Q: The target is a DUF4258 domain-containing protein from the Parcubacteria group, with this sequence: MTIVFTKHARAKFAVLRRHGIRVTEEMVIRAVERPEAVDHARAPLRIAQTTLDAAHVLRVIYRTAGRRRIIITFYPGRITQYGNRTTA

The starting binder is a nanobody, with this sequence: DVQLVESGGGLVQPGGSLRLSCAASESDFSEYLFAWYRQGPGEQRELVAVIDPLNDTFYADSVKGRFTISRDNAKNMVYLLMSNLRPEDTAVYYCNREDADPWGQGTQVTVSS

Backbone model:
């Protein structure tokens, strides 16, 4: 299993940092490899979700191509909006 | 529940332009990610464009450089400006807030001579 970042996804780290949001490459990879939830409602895309901090989850939008998971983008979502999706 | 209403579709010649609109009725509009999807005849629905709460945008390779997603938080509107349209862009276009269910009715875009 290989995780690949698009050019846009690579640039997203700096975008988030300018808004005071620190997300590392390791955090994105961990979210995709060991997600707390995966949302398939937006096929063919998948959204992997993990806790980011006390108020936010990290949502990672990716697609698969063979053995690769291609990271399209990621963003923080509020737990009050997304927390009920992670586990029953 | 959030309700999303797509409009602005129609019949257009190749090379033409259309602007699609998505009206949302919700109080936290500025905090959500919105996306446009499309589904052509006999095809699976595909992602076209994304705009997140930070106004950061993403485009599918097939539309990059031709389509522009935007939002107006004061009017609770999401837009998709489509330029240089091709027959392959023919589809029903759906606006969706990422966690909204169900899908709306969509708006038909037909690109034909």

Where do they meet?

A: The target site spans a helix carrying H8, K12 and H19, strands bearing R59, I72 and Y75, the loop from A41 to L45, and helical Q81 and Y82. The nanobody engages it with all three CDR loops and some framework. Numbering is sequential along each chain, not by an antibody scheme. Structures and binding changes alike are computed predictions, not laboratory measurements.

Q: Binder D52, in CDR2, forms a salt bridge with target K12. What does D52→G do?

A: It is predicted to impair binding, so the starting design remains the current lead. The candidate has no reliable pose. Glycine removes the charge that pairs with the lysine and may also loosen the loop.

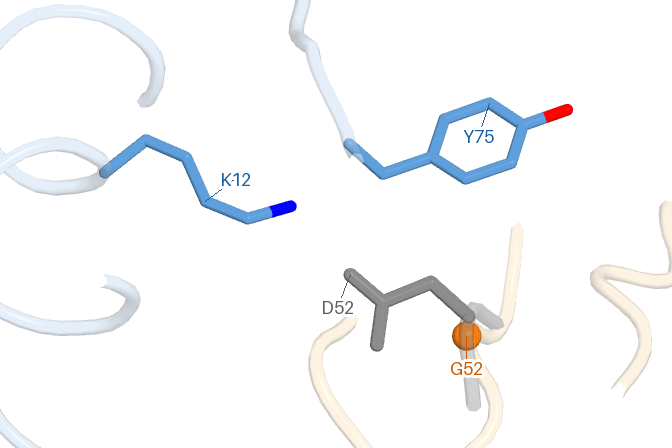
D52→G overlaid on the earlier pose near target K12 and Y75, with the old side chain gray, the new residue orange and the target's residues blue. Only one of the repeated predictions is pictured each time, with dashes for its possible hydrogen bonds; the text counts only contacts that most of the models share.

Q: In CDR1, binder L33 rests against target Y75. How does L33→R fare?

A: The predicted effect is negative, and leucine stays. The complex cannot be modelled with confidence, but a long, charged side chain probably suits this spot less than a compact hydrophobic one.

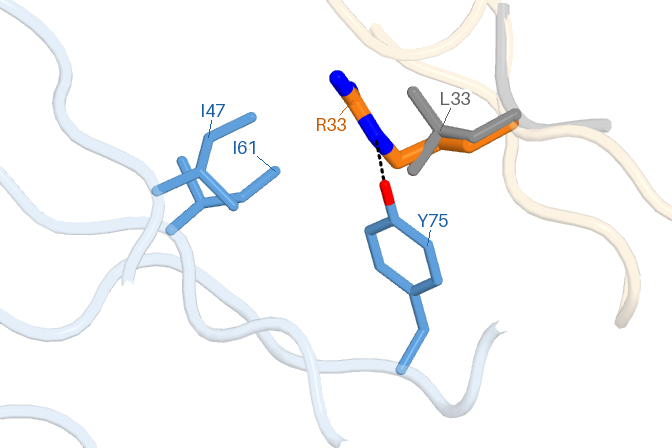
L33→R beside target I47, I61 and Y75.

Q: What about D28→N, where the CDR1 aspartate has no steady contact with the target?

A: That is a predicted gain, and the candidate becomes the current lead. The asparagine only grazes target Q81, so contacts do not explain the improvement.

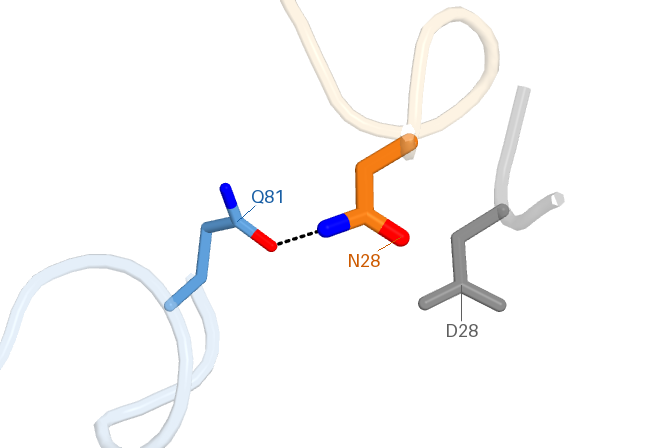
D28→N near target Q81.

Q: Next is N28→D + Y32→F + L54→R. Binder N28 grazes target Q81, Y32 in CDR1 hydrogen-bonds to it and lies against both it and target Y82, and L54 in CDR2 touches target H19. What happens?

A: There is a large predicted loss, with no dependable pose, and none of the three is kept. The candidate undoes the previous gain, removes a hydrogen-bonding hydroxyl and puts a charge in place of a leucine. Their shares of the loss cannot be separated.

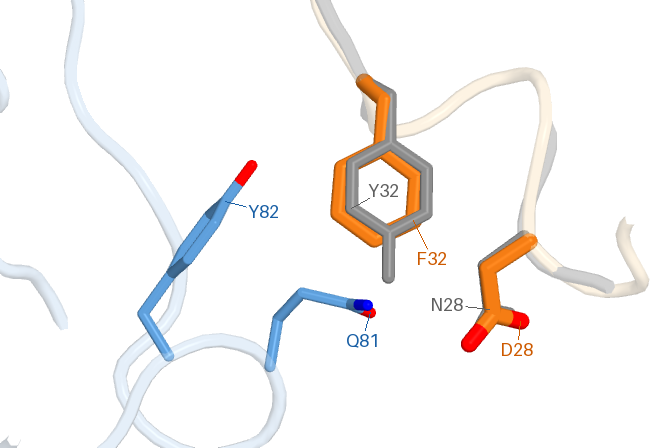
Y32→F and N28→D overlaid on the earlier pose, with target Q81 and Y82.

Q: Binder D56, in CDR2, hydrogen-bonds to target H8 and lies against target K12 in a salt bridge. What comes of D56→F?

A: It is computed to be unfavorable, and the current lead stands. The ring contacts target H8, A11, K12 and T73. Elsewhere, binder E31, V50 and D52 gain contacts with target Y82, I72 and T73, respectively, while binder F58 leaves target H8. In this background, the added contacts apparently fail to repay the lost polar bonds.

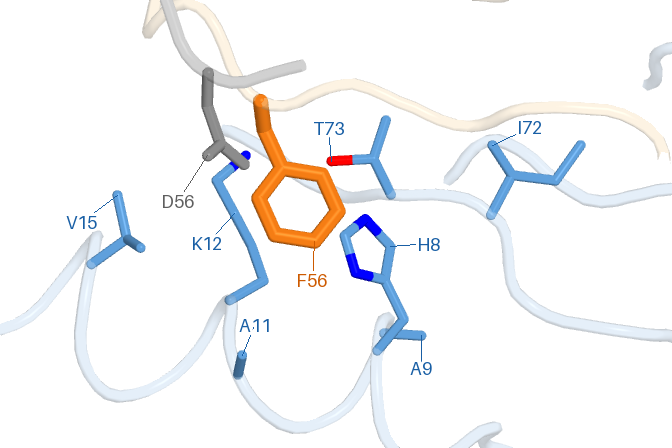
D56→F among target H8, A11, K12 and T73.

Q: And E31→R + L54→F + D56→F? Binder E31, in CDR1, has a salt bridge with target R78, while L54 touches target H19 and D56 bonds to target H8 and K12.

A: Together they are predicted to improve binding, and all three enter the current lead. Binder F54 nestles among target K12, L16, H19, I21, Y75 and P76, and F56 covers target H8, A11, K12, V15 and T73. Binder V50 and D52 again reach target I72 and T73. Binder R31 lies against target R78 despite their like charges.

The two rings may bury a shared, largely nonpolar patch, which would explain why F56 fares differently here. Neither F54 nor R31 is tested alone, though, so the credit belongs to the combination.

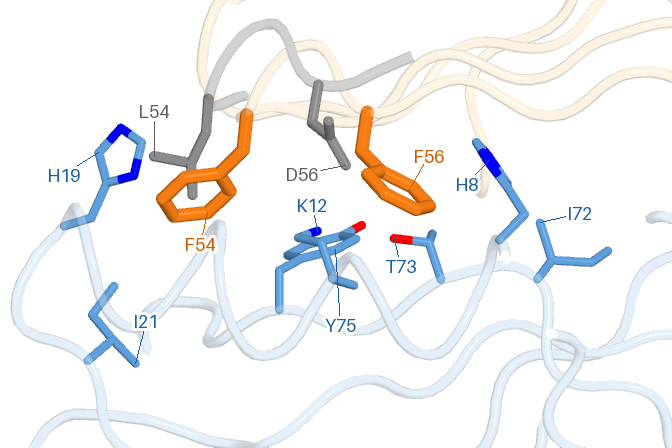
D56→F and L54→F with target H8, K12, H19, I21, T73 and Y75.

Q: In CDR3, binder R97 has a backbone hydrogen bond with target R42. Does R97→K matter?

A: Predicted binding is essentially unchanged, so arginine is retained. Lysine preserves both the positive charge and the backbone bond, which probably explains the tolerance.

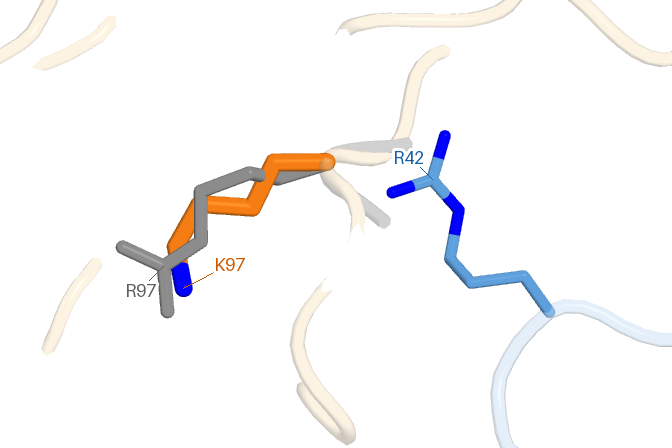
R97→K next to target R42.

Q: Nearby, binder D99 forms a salt bridge with target R85. What is the effect of D99→Y?

A: A predicted loss, so aspartate stays. The tyrosine touches target D39, Y82 and R85 and hydrogen-bonds to that arginine, and binder R31 gains a backbone bond with target Y82. Even so, a small, charged residue may suit this polar spot better than a bulky ring.

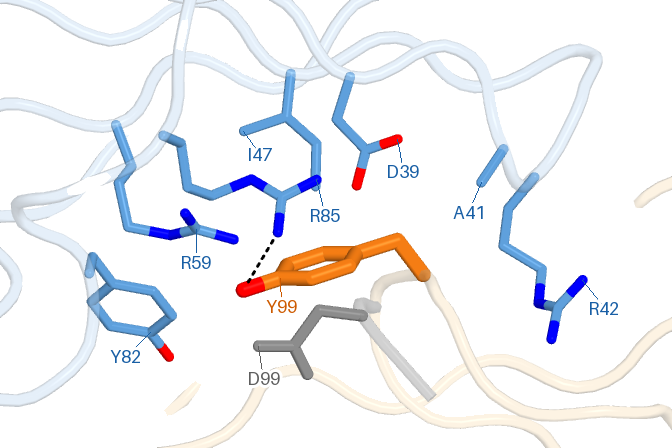
D99→Y among target D39, R42, Y82 and R85.

Q: Binder P102, at the end of CDR3, only brushes target R42. What about P102→Q?

A: The computed effect is neutral, and proline is kept. Glutamine makes the same glancing contact, suggesting that this position contributes little to the interface.

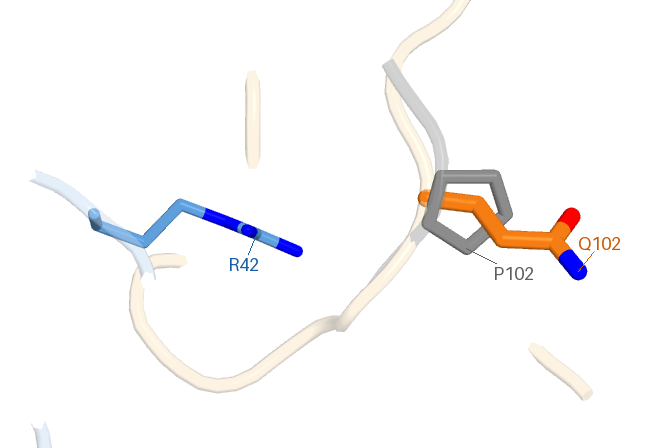
P102→Q near target R42.

Q: Consider F56→E + R97→W + E98→Y. Binder F56 covers the patch around target K12, and R97 has its backbone bond with target R42. Binder E98, in CDR3, forms a salt bridge with target R59 and hydrogen bonds with target Y75 and Y82. How does this candidate do?

A: It is computed to be strongly unfavorable and is dropped. No trustworthy pose emerges. Losing both a packed ring and a well-connected carboxylate could be costly, as could the added bulk in CDR3, but no single substitution can be blamed.

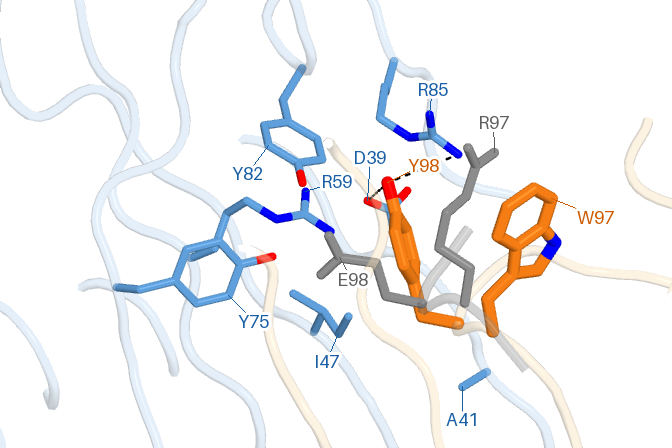
E98→Y and R97→W with target D39, R59, Y75, Y82 and R85.

Q: What if F56→D alone restores the original residue, replacing the ring that touches target H8, A11, K12, V15 and T73?

A: The predicted effect is strongly negative, so F56 stays. Aspartate recovers its bonds to target H8 and K12, and binder F58 returns to that histidine, but binder V50 and D52 lose their hold on target I72 and T73. The preference at position 56 thus depends on context: aspartate is favored alongside binder E31 and L54, phenylalanine alongside R31 and F54. Cooperation between the neighboring rings is a plausible reason.

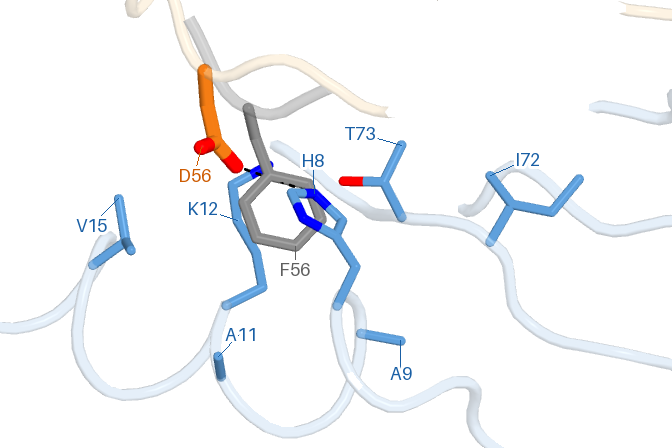
F56→D facing target H8, K12, V15, I72 and T73.

Q: Binder E98 pairs with target R59, hydrogen-bonds to target Y75 and Y82, and leans on the latter. What does E98→D do?

A: It is computed to be favorable and joins the current lead. Aspartate makes the same set of contacts, so these do not account for the gain. Perhaps the shorter side chain fits more comfortably or gives up less freedom on binding.

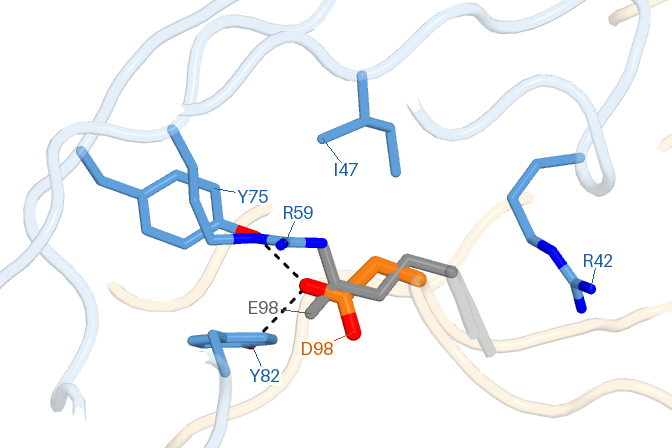
E98→D among target R59, Y75 and Y82.

Q: Binder D101, also in CDR3, has a salt bridge with target R42. How about D101→E?

A: Predicted binding stays about level, and aspartate is retained. A backbone hydrogen bond with the same arginine replaces the salt bridge, so that particular charge pair seems dispensable.

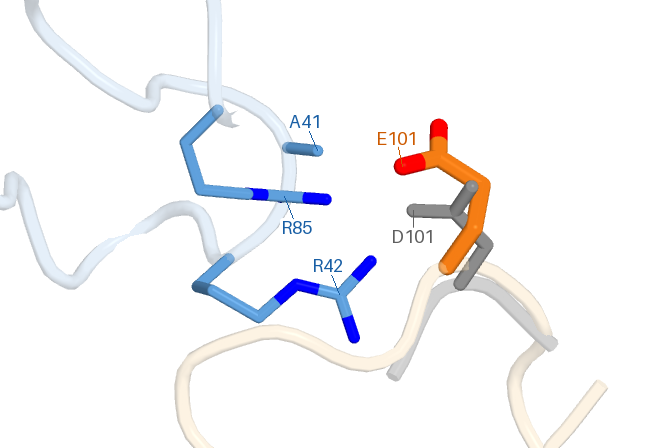
D101→E beside target A41, R42 and R85.

Q: Back in CDR2, binder P53 sits against target Y75. What follows from P53→W?

A: A large predicted loss, and proline stays. The binder cannot be placed with confidence. Tryptophan may be too big for the space, and proline may help shape the loop that presents binder F54 and F56.

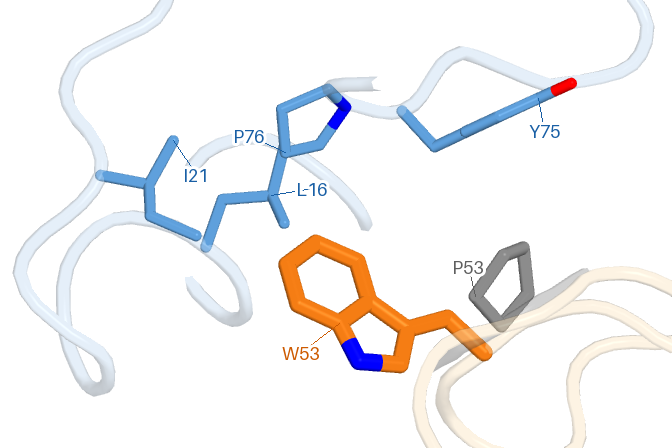
P53→W near target L16, I21, Y75 and P76.

Q: Binder D98 now holds the bonds to target R59, Y75 and Y82. What does D98→F bring?

A: It is predicted to impair binding severely and is not kept. The ring finds target R42, L45, I47 and I61, but the salt bridge and both hydrogen bonds vanish. Bonds around target R42 rearrange, and binder Y37 and V50 lose contact with target L45 and I72. Hydrophobic packing seems a poor replacement for this polar network.

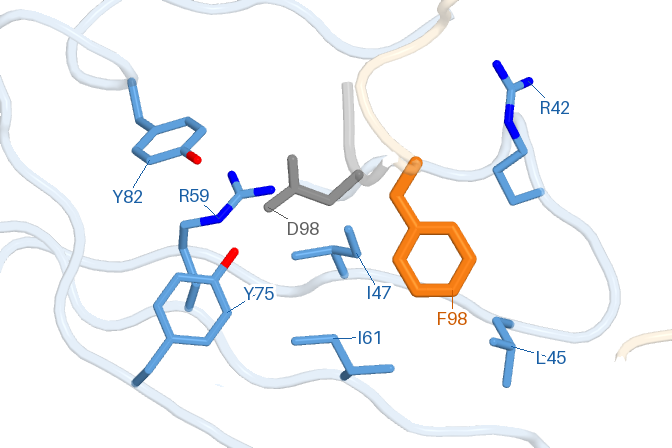
D98→F with target R42, L45, I47, R59 and I61.

Q: And F56→T, replacing the ring that spans target H8, A11, K12, V15 and T73?

A: That is computed to be highly unfavorable, leaving the current lead in place. Threonine touches and hydrogen-bonds to target K12 alone, and binder T57 loses its backbone bond with target H8. Like aspartate, it is probably too small and polar to cover the patch in this background.

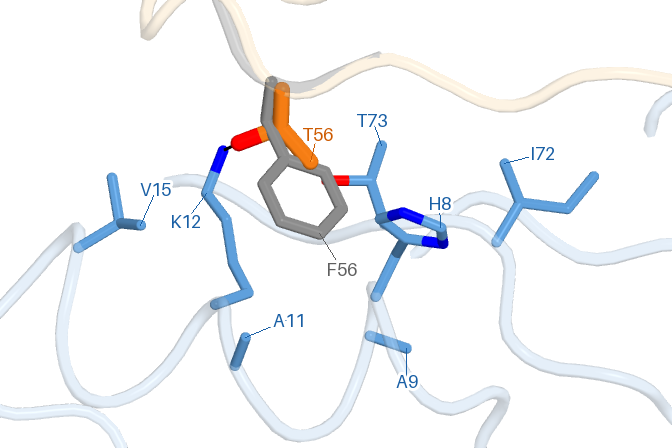
F56→T facing target H8, A11, K12, V15 and T73.

Q: What about D98→Y, at the aspartate linking target R59, Y75 and Y82?

A: The predicted loss is large, so D98 remains. Tyrosine lies against target I47, Y82 and R85, but its hydroxyl restores none of the aspartate's bonds, and new contacts elsewhere apparently cannot compensate. Both acids maintain the network and both aromatics lose it, which points to the carboxylate as the important feature.

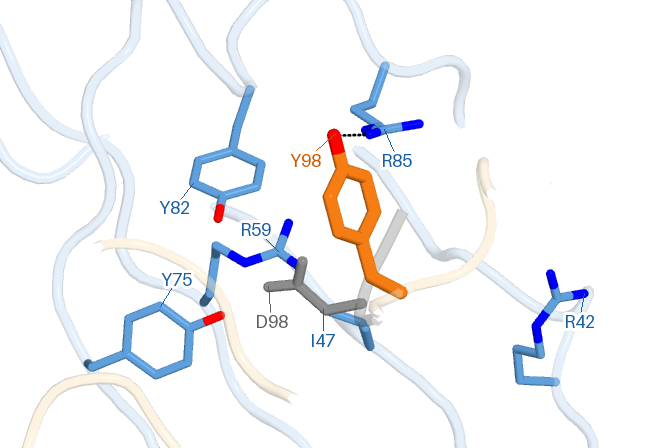
D98→Y among target I47, R59, Y75, Y82 and R85.

Q: In the current lead, binder Y32 of CDR1 rests against target Q81. What does Y32→S do?

A: The predicted effect is positive, and serine is carried forward. It hydrogen-bonds to target Q81, which also gains packing from binder N28 and a hydrogen bond from binder D99. The smaller side chain may let these residues gather around the glutamine. Binder D99 gives up its salt bridge with target R85, so that pair appears not to be essential.

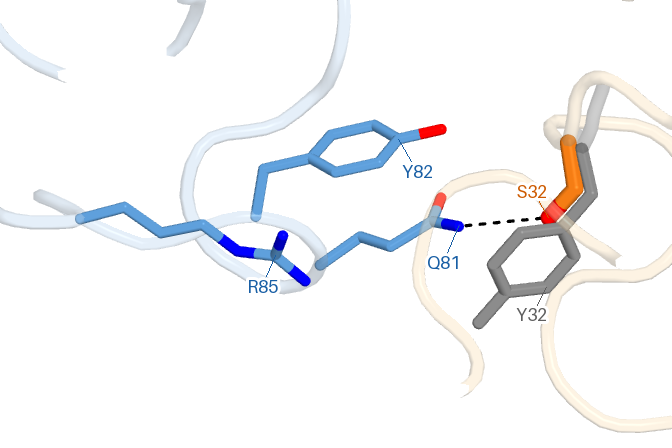
Y32→S beside target Q81, Y82 and R85.

Q: Which design comes out best overall?

A: The one carrying D28→N + E31→R + Y32→S + L54→F + D56→F + E98→D. It shows a large predicted gain over the start, and its interface is modelled with confidence.

Its sequence is: DVQLVESGGGLVQPGGSLRLSCAASESNFSRSLFAWYRQGPGEQRELVAVIDPFNFTFYADSVKGRFTISRDNAKNMVYLLMSNLRPEDTAVYYCNRDDADPWGQGTQVTVSS

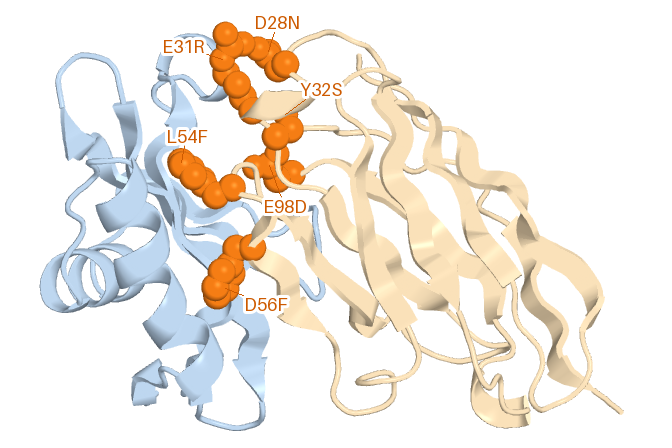
The whole final complex, with the target pale blue, the binder pale orange and the side chains that differ from the start as orange spheres.

Q: So what does this target want from a binder?

A: In CDR2, the predictions favor phenylalanines at 54 and 56, covering the surface between the target's K12 helix and its T73 and Y75. F56 is favored only in the company of F54 and R31, whose separate contributions are unknown. Beside them, the predictions favor keeping acidic D52 against target K12, and nonpolar P53 and L33 against target Y75.

In CDR3, they favor a carboxylate at 98, preferably aspartate, to link target R59, Y75 and Y82. Around target Q81, they favor small polar residues: binder N28, S32 and D99. Framework Y37, L47 and W103 rest on the target loop from R42 to L45, though they are never varied. Binder positions 97, 101 and 102 tolerate the single substitutions tried, with no predicted benefit.

The predictions argue against aromatics at 98 or 99, tryptophan at 53, arginine at 33, glycine at 52, and small polar residues at 56 once F54 and R31 are present. Added bulk is favored on the nonpolar patch by the helix, while compact, bond-forming side chains are favored around target R59, Q81 and Y82.